# A minibinder against glutamate-1-semialdehyde 2,1-aminomutase

The surface covered by this 76-residue minibinder lay on glutamate-1-semialdehyde 2,1-aminomutase from Cryptococcus neoformans var. grubii. It ran from a helix bearing aromatic and acidic side chains, through a loop and a short strand, to a second helix. All structures and binding effects described here were computed, and only experiments could confirm them.

Target sequence: MKKFDAREEGAISHGRTFNNSPLTMVAGATAMERILTEDALKNLNALGDWMKEEINKMFTSDESPFLMTGLGSINQFHCTLSSNQNQVLDLLFFNLLERGFWITERGLVSLSFAMTEEDVQRFIVASVEATQKVKATLK

Starting binder: GRIRLTIEYDPDSNTLRVERVDEDTGETKTSERKLSEEHRIRVFGMPPRTMRFELSKESASDFLDRLARLASSILN

This is the structural model for those sequences.
């Protein structure tokens, strides 16, 4: 039997092994890890696309001065007004911070694997509320 | 009257730090608050954890008041 001693990990990362049975198990686990990672990325991108879709439905309904663009897990708030876009995005940042969400100063929203569907649902609600507050401030 | 407002969040310690600099006088005020786990801030992606804004005195005062109320409502 080929040795499956964990102490011999020097070259076992990513497809190199020392023991026949742990060899096979290590190779199988590595392939499973790649499949799970690819599925996780697809799910994260789908989650991001869904988030954008739901937010934009509400922006249309509210006649919001915001639009969300993006693809997959990377999305961006844009101010649709002809002027003061940076001030409006600053207001959005502060209103989202009050609601427990930290985004970039330019409105970039990048999902990470730490974000659950529940977290994204809460962010959608927070985004609608924050942008409604910003709109009311602009009047 | 311009105010430079710097806001920093450390998600590891759940600590929000705020620095206010009056650009006319150089007067600087800082505050730091640890938030409860119930009010943990969700950070998207890997952006800089420090944000800097140039605001009027009026806008800065309004934002600082709103942040102070948030911190107070969290610290039971």
């Amino acid at each position: 039997m080929k040795k499956f001693d964990a102490r011999e990990e020097g070259a076992i990362s990513h497809g190199r092994t020392f023991n026949n049975s742990p060899l096979t198990m290590v190779a199988g686990a590595t392939a499973m890890e790649r499949i799970l990672t690819e599925d996780a990325l697809k799910n994260l991108n789908a989650l991001g696309d869904w988030m954008k879709e739901e937010i934009n439905k509400m922006f249309t309904s509210d006649e919001s001065p915001f639009l969300m663009t993006g693809l997959g897990s990377i999305n961006q708030f844009h101010c649709t007004l002809s002027s003061n876009q940076n001030q409006v995005l600053d207001l959005l940042f502060f209103n989202l911070l009050e609601r427990g969400f930290w985004i970039t100063e330019r409105g970039l929203v990048s999902l990470s694997f730490a974000m659950t569907e529940e977290d994204v649902q809460r962010f959608i609600v927070a985004s609608v509320e924050a942008t409604q507050k910003v709109k009311a401030t602009l009047k | 009257g311009r105010i430079r407002l710097t806001i920093e969040y450390d998600p590891d310690s759940n600590t929000l730090r705020v620095e206010r600099v009056d650009e006319d006088t150089g007067e600087t005020k800082t505050s730091e608050r640890k938030l409860s786990e119930e009010h943990r801030i969700r950070v998207f992606g890997m952006p800089p954890r420090t944000m800097r804004f140039e605001l009027s005195k009026e806008s800065a005062s309004d934002f600082l008041d709103r942040l102070a109320r948030l911190a107070s409502s969290i610290l039971n």

Each variant was built on the best design so far, called the template, and compared with it. Every swap refers to the binder.

## The binder's helix and interface loop

The variant p.Leu70Ile was predicted to be neutral, so the template stayed unchanged. Leu70, in the binder's helix, only grazed target Leu97 and Glu98, while isoleucine rested against Glu98. Moving the branch point of a peripheral side chain apparently mattered little.

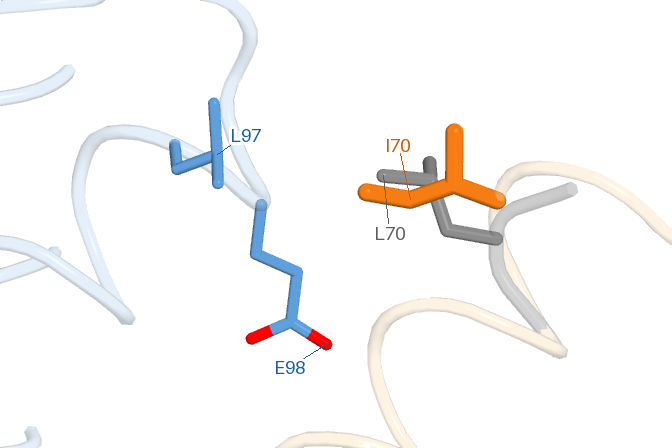
The swap p.Leu70Ile, with the old side chain in gray, the new one in orange, and target Leu97 and Glu98 in blue. Here and below, any dashes link polar atoms that lie close in one sampled model; only those that persist from model to model count as bonds in the text.

In the binder's loop, p.Gly45Gln was disfavored by the calculation and dropped. Gly45 had made a backbone hydrogen bond with target Ser110. Glutamine instead hydrogen-bonded to target Trp102 and lay against it and Thr104, while binder Phe44 took over the Ser110 bond. The loop may have had to shift to accommodate a side chain.

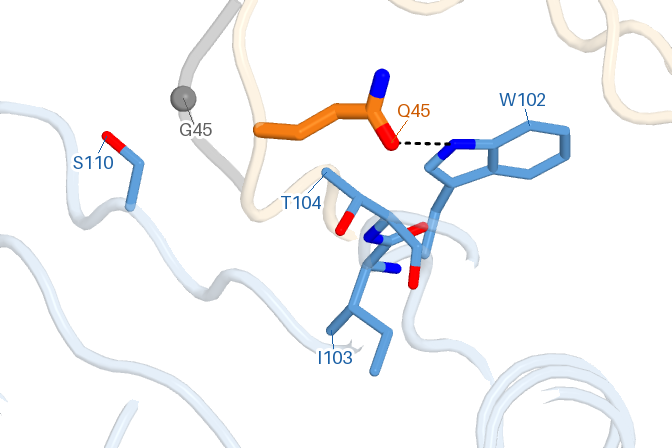
The swap p.Gly45Gln beside target Trp102, Ile103, Thr104 and Ser110.

## The strands facing the target's aromatic patch

With p.Ile7Glu, the modelled interaction got much weaker, and isoleucine stayed. Ile7, on the binder's first strand, had nestled against target Phe94, Leu97 and Trp102. The variant could not be placed reliably on the target, plausibly because burying a carboxylate among nonpolar groups is costly.

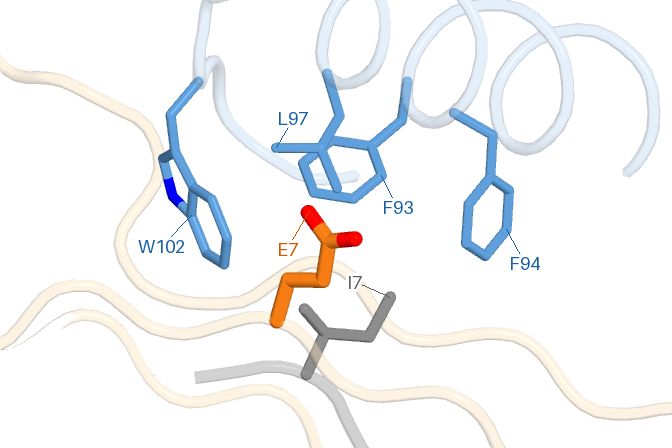
The p.Ile7Glu variant laid onto the template's pose, with target Phe93, Phe94, Leu97 and Trp102.

The pair p.Ile7His + p.Arg66Leu was predicted to be strongly deleterious and was discarded. It put a polar ring at the same hydrophobic site and removed the helix arginine that had formed a salt bridge with target Glu98 and a hydrogen bond with Asn95. No dependable binding arrangement emerged, and either swap or both could have been responsible.

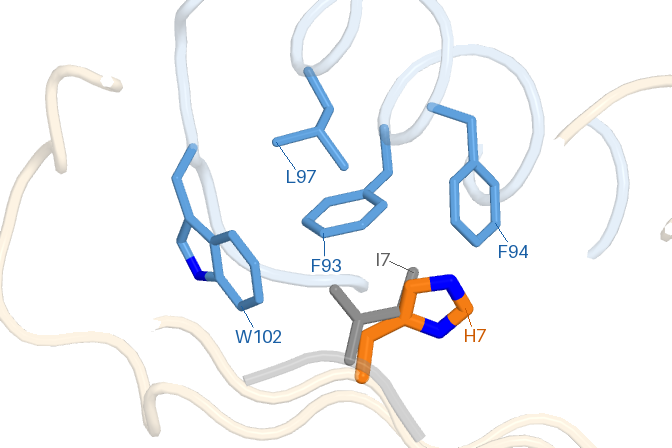
The p.Ile7His swap among target Phe93, Phe94, Leu97 and Trp102.

On the fourth strand, p.Phe53Trp was expected to hurt and was not kept. Tryptophan retained phenylalanine's contacts with target Asp90, Phe93 and Phe94 and added a hydrogen bond to Asp90. However, binder Leu5 and Ile7 lost touch with target Phe94, suggesting that the larger ring disturbed the packing around it.

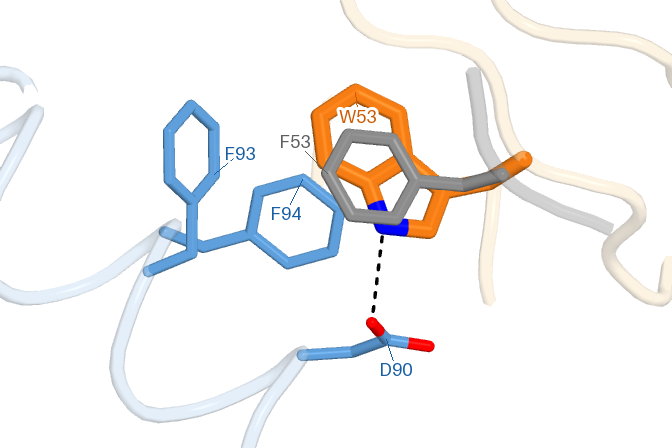
The swap p.Phe53Trp against target Asp90, Phe93 and Phe94.

## The loop beside the target's short strand

The calculation strongly disfavored p.Gly45Tyr, leaving the template as it was. Tyrosine leaned on target Ile103, Thr104 and Leu108, and the backbone bond to target Ser110 again passed to binder Phe44. The added surface apparently could not compensate for losing glycine's small size or backbone freedom.

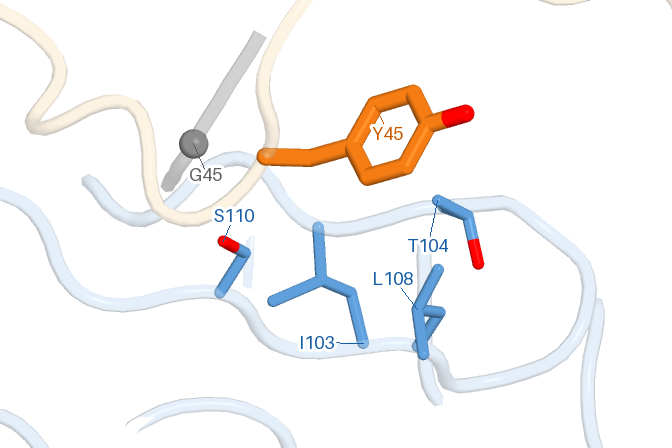
The swap p.Gly45Tyr near target Ile103, Thr104, Leu108 and Ser110.

One residue along, p.Met46Gly was predicted to be beneficial and became the template. Methionine had made no lasting contact, and glycine merely brushed target Thr104. The gains appeared at binder Phe44, which added a backbone hydrogen bond with target Ser110 and reached Asp119 and Val120. Removing the long side chain probably let the loop seat that ring better.

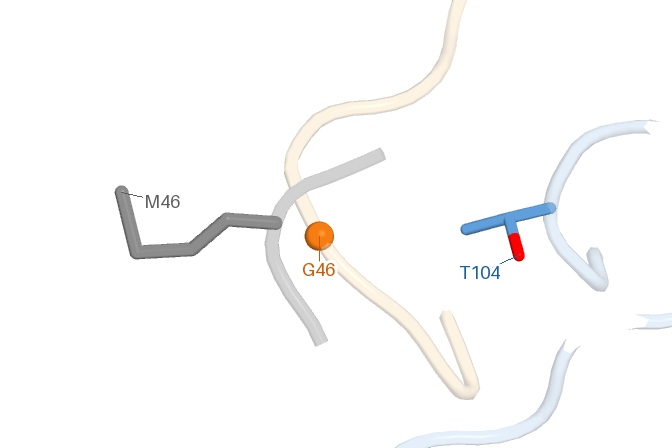
The swap p.Met46Gly next to target Thr104.

The variant p.Gly45Asn was predicted to be harmful and was set aside. Asparagine gave up glycine's bond with target Ser110, touching Thr104 and hydrogen-bonding to the Leu108 backbone instead. Binder Arg49 reached target Trp102, but binder Phe44 lost target Asp119 and Val120, and binder Arg42 approached the like-charged target Arg122. As with glutamine and tyrosine, a side chain here seemed to distort the loop.

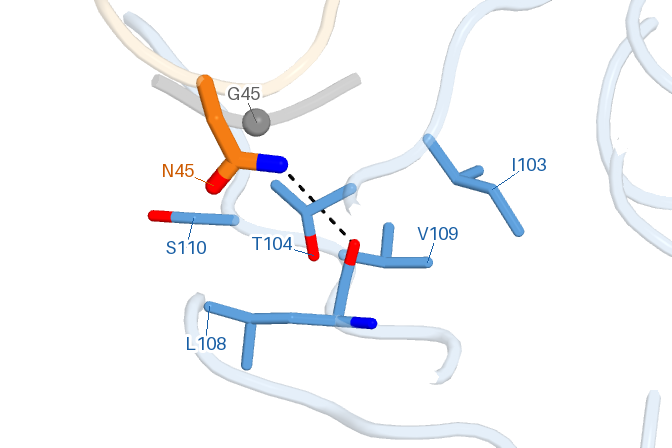
The swap p.Gly45Asn with target Ile103, Thr104, Leu108, Val109 and Ser110.

## Around target Leu97, Glu98 and Trp102

Back on the first strand, p.Ile7Leu was predicted to be harmless but offered no advantage, so it was not adopted. Leucine kept contact with target Phe94 and Trp102 and lost Leu97. Hydrophobic character seemed more important here than exact shape.

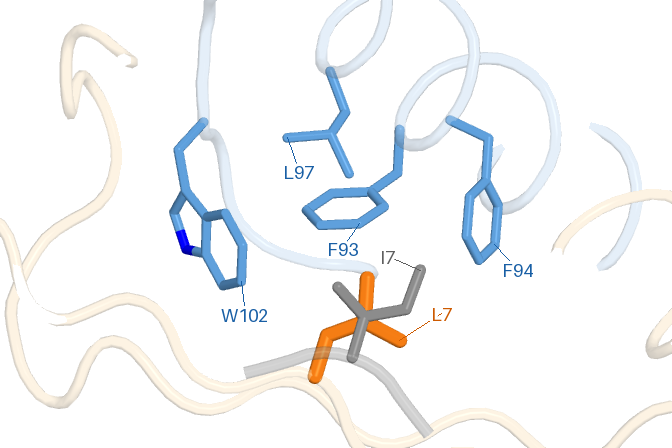
The swap p.Ile7Leu facing target Phe93, Phe94, Leu97 and Trp102.

The loop swap p.Ile41Pro was expected to help and was carried forward. Proline touched target Leu97, Phe101 and Trp102, just as isoleucine had. Elsewhere, binder Ile7 traded target Leu97 for Phe93, binder Leu16 reached target Trp102, and binder Arg42 hydrogen-bonded to the backbone of target Ala114. Binder Leu5 and Leu55 both lost target Phe94. This mixed exchange gave no clear explanation, though proline's restricted backbone may have held the loop in a suitable shape.

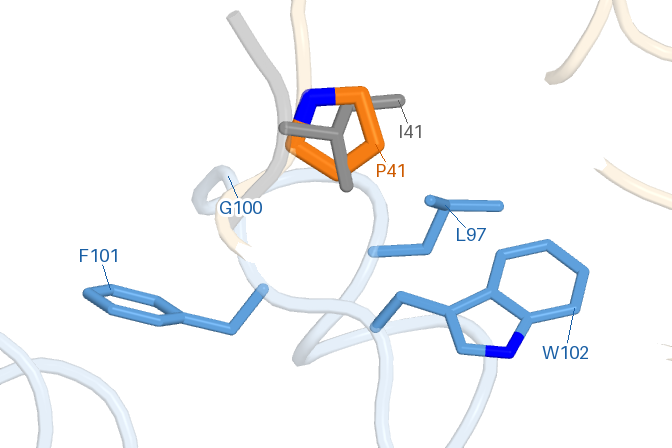
The swap p.Ile41Pro against target Leu97, Gly100, Phe101 and Trp102.

With p.Arg66Asn in the helix, the modelled interaction became far weaker, and arginine was retained. Asparagine still touched target Glu98 but replaced the salt bridge with a hydrogen bond. Other contacts shifted too: binder Ile7 and Leu55 regained target Phe94, for example, while binder Pro41 lost target Trp102 and binder Arg42 lost target Ala114. A short, neutral amide was probably a poor substitute for arginine's reach and charge.

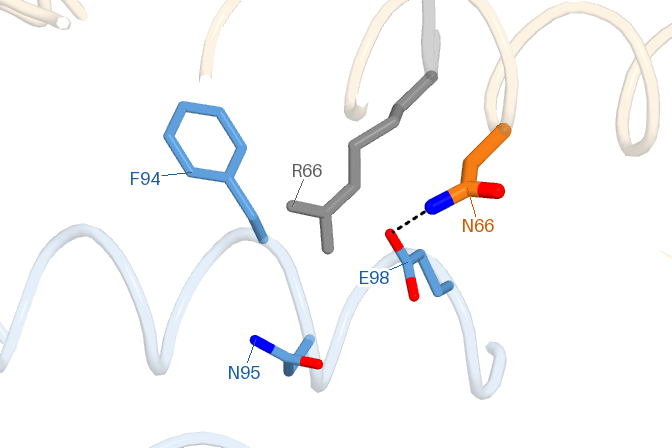
The swap p.Arg66Asn near target Phe94, Asn95 and Glu98.

The variant p.Ile7Asp was heavily disfavored by the calculation and went no further. Isoleucine had been lying against target Phe93 and Trp102, whereas aspartate left the binder's placement uncertain. As with glutamate, the likely problem was a charge facing a nonpolar surface.

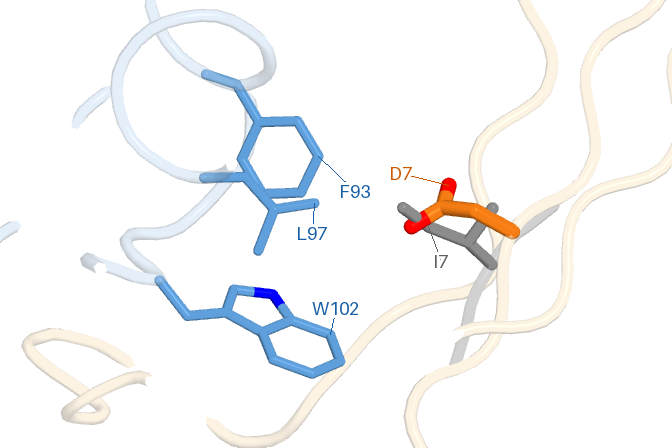
The p.Ile7Asp variant overlaid on the template's pose, with target Phe93, Leu97 and Trp102.

Tried again on the Pro41 template, p.Ile7Leu was predicted to be neutral, and isoleucine remained. Leucine contacted target Phe94 in place of Phe93 and Trp102, and binder Pro41 also lost target Trp102. The patch appeared to accept more than one arrangement of aliphatic packing.

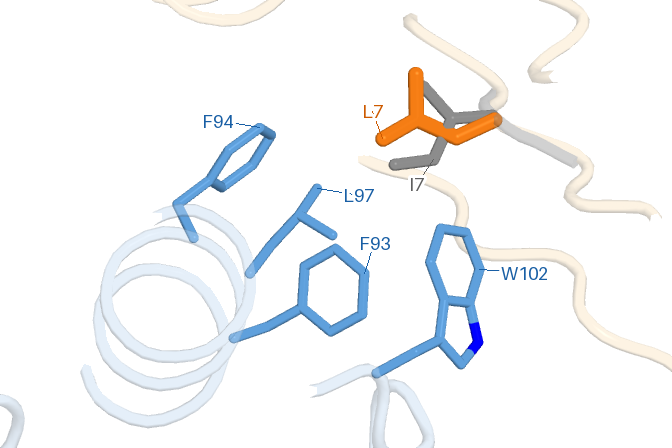
The swap p.Ile7Leu beside target Phe93, Phe94, Leu97 and Trp102.

## The third strand and the length of the loop

The calculation favored p.Leu35Phe + p.Gly46Pro, which became the template. On the third strand, Leu35 had lacked a consistent partner, whereas phenylalanine reached target Leu97. In the loop, Gly46 had only skimmed target Thr104 and Ser110, whereas proline settled against both and Leu108.

New hydrogen bonds joined the backbones of binder Gly45 and Arg52 to target Trp102 and Glu105, respectively. Binder Pro41 also reached target Gly100, although binder Arg42 lost its bond to target Ala114. Extra packing and a stiffer loop were both plausible causes, but neither swap was tested alone.

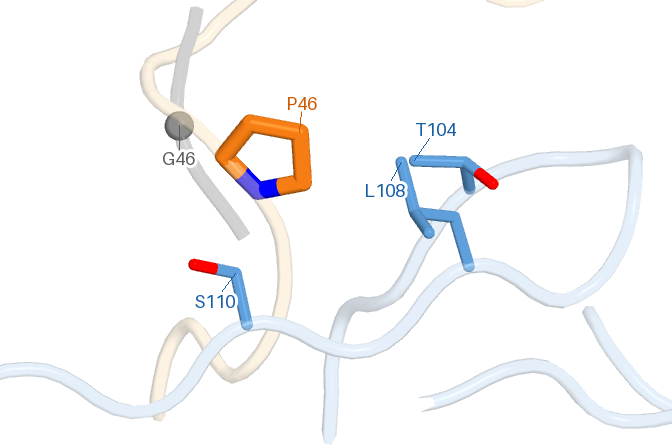
The p.Gly46Pro swap beside target Thr104, Leu108 and Ser110.

The combination p.Pro41Lys + p.Val43Tyr was expected to hurt badly and was rejected. Pro41 had fitted against target Leu97, Gly100, Phe101 and Trp102, and binder Val43 against that same tryptophan. The variant had no trustworthy placement. A flexible, charged lysine or a bulky tyrosine could each have spoiled the fit, and their effects could not be separated.

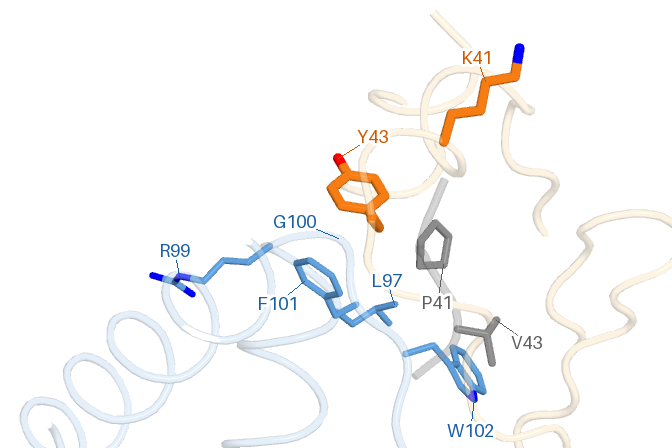
The p.Pro41Lys + p.Val43Tyr variant laid onto the template's pose, with target Leu97, Arg99, Gly100, Phe101 and Trp102.

Between those positions, p.Arg42Thr was predicted to be deleterious and was not retained. Threonine preserved the backbone hydrogen bonds with target Gly100 and Trp102 and the contact with Phe101, but lost the salt bridge to Asp119. Binder Pro41, Phe44 and Gly45 also lost their links to target Gly100, Asp119 and Trp102, respectively. The charge pair may therefore have helped anchor the whole loop.

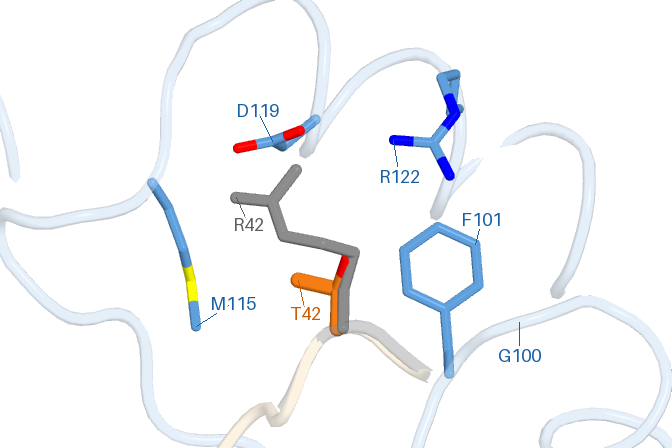
The swap p.Arg42Thr with target Gly100, Phe101, Met115, Asp119 and Arg122.

## The whole interface

The best design carried p.Leu35Phe + p.Ile41Pro + p.Met46Pro, with position 46 having passed through glycine. The calculation strongly favored it over the start, and its interface was predicted with confidence.

Final binder: GRIRLTIEYDPDSNTLRVERVDEDTGETKTSERKFSEEHRPRVFGPPPRTMRFELSKESASDFLDRLARLASSILN

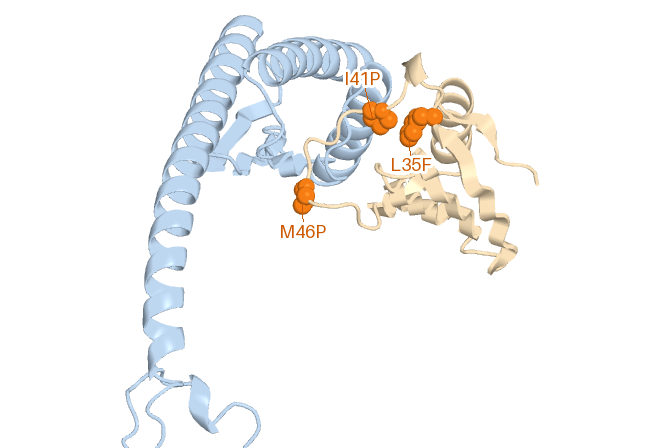
The final complex, with the target in pale blue, the binder in pale orange and the side chains that differ from the start as orange spheres.

The predictions favored a binder loop that paired its backbone with target Gly100, Trp102 and Ser110. Within that loop, they preferred proline at 41, glycine at 45 and, alongside Phe35 on the third strand, proline at 46. Binder Phe44 lay among target Phe101, Val109, Leu111, Met115 and Phe123, while binder Met51 and Phe63 covered target Phe93 and Phe94, respectively. Those three binder residues were never swapped, so their importance was inferred from contacts alone.

The calculation also favored isoleucine or leucine at binder position 7, phenylalanine over tryptophan at 53, and arginines at 42 and 66 opposite target Asp119 and Glu98. Binder position 70 accepted leucine or isoleucine. The changes to avoid, by these predictions, were an acid at 7, an amide or aromatic side chain at 45, short neutral replacements for either arginine, and lysine at 41 combined with tyrosine at 43.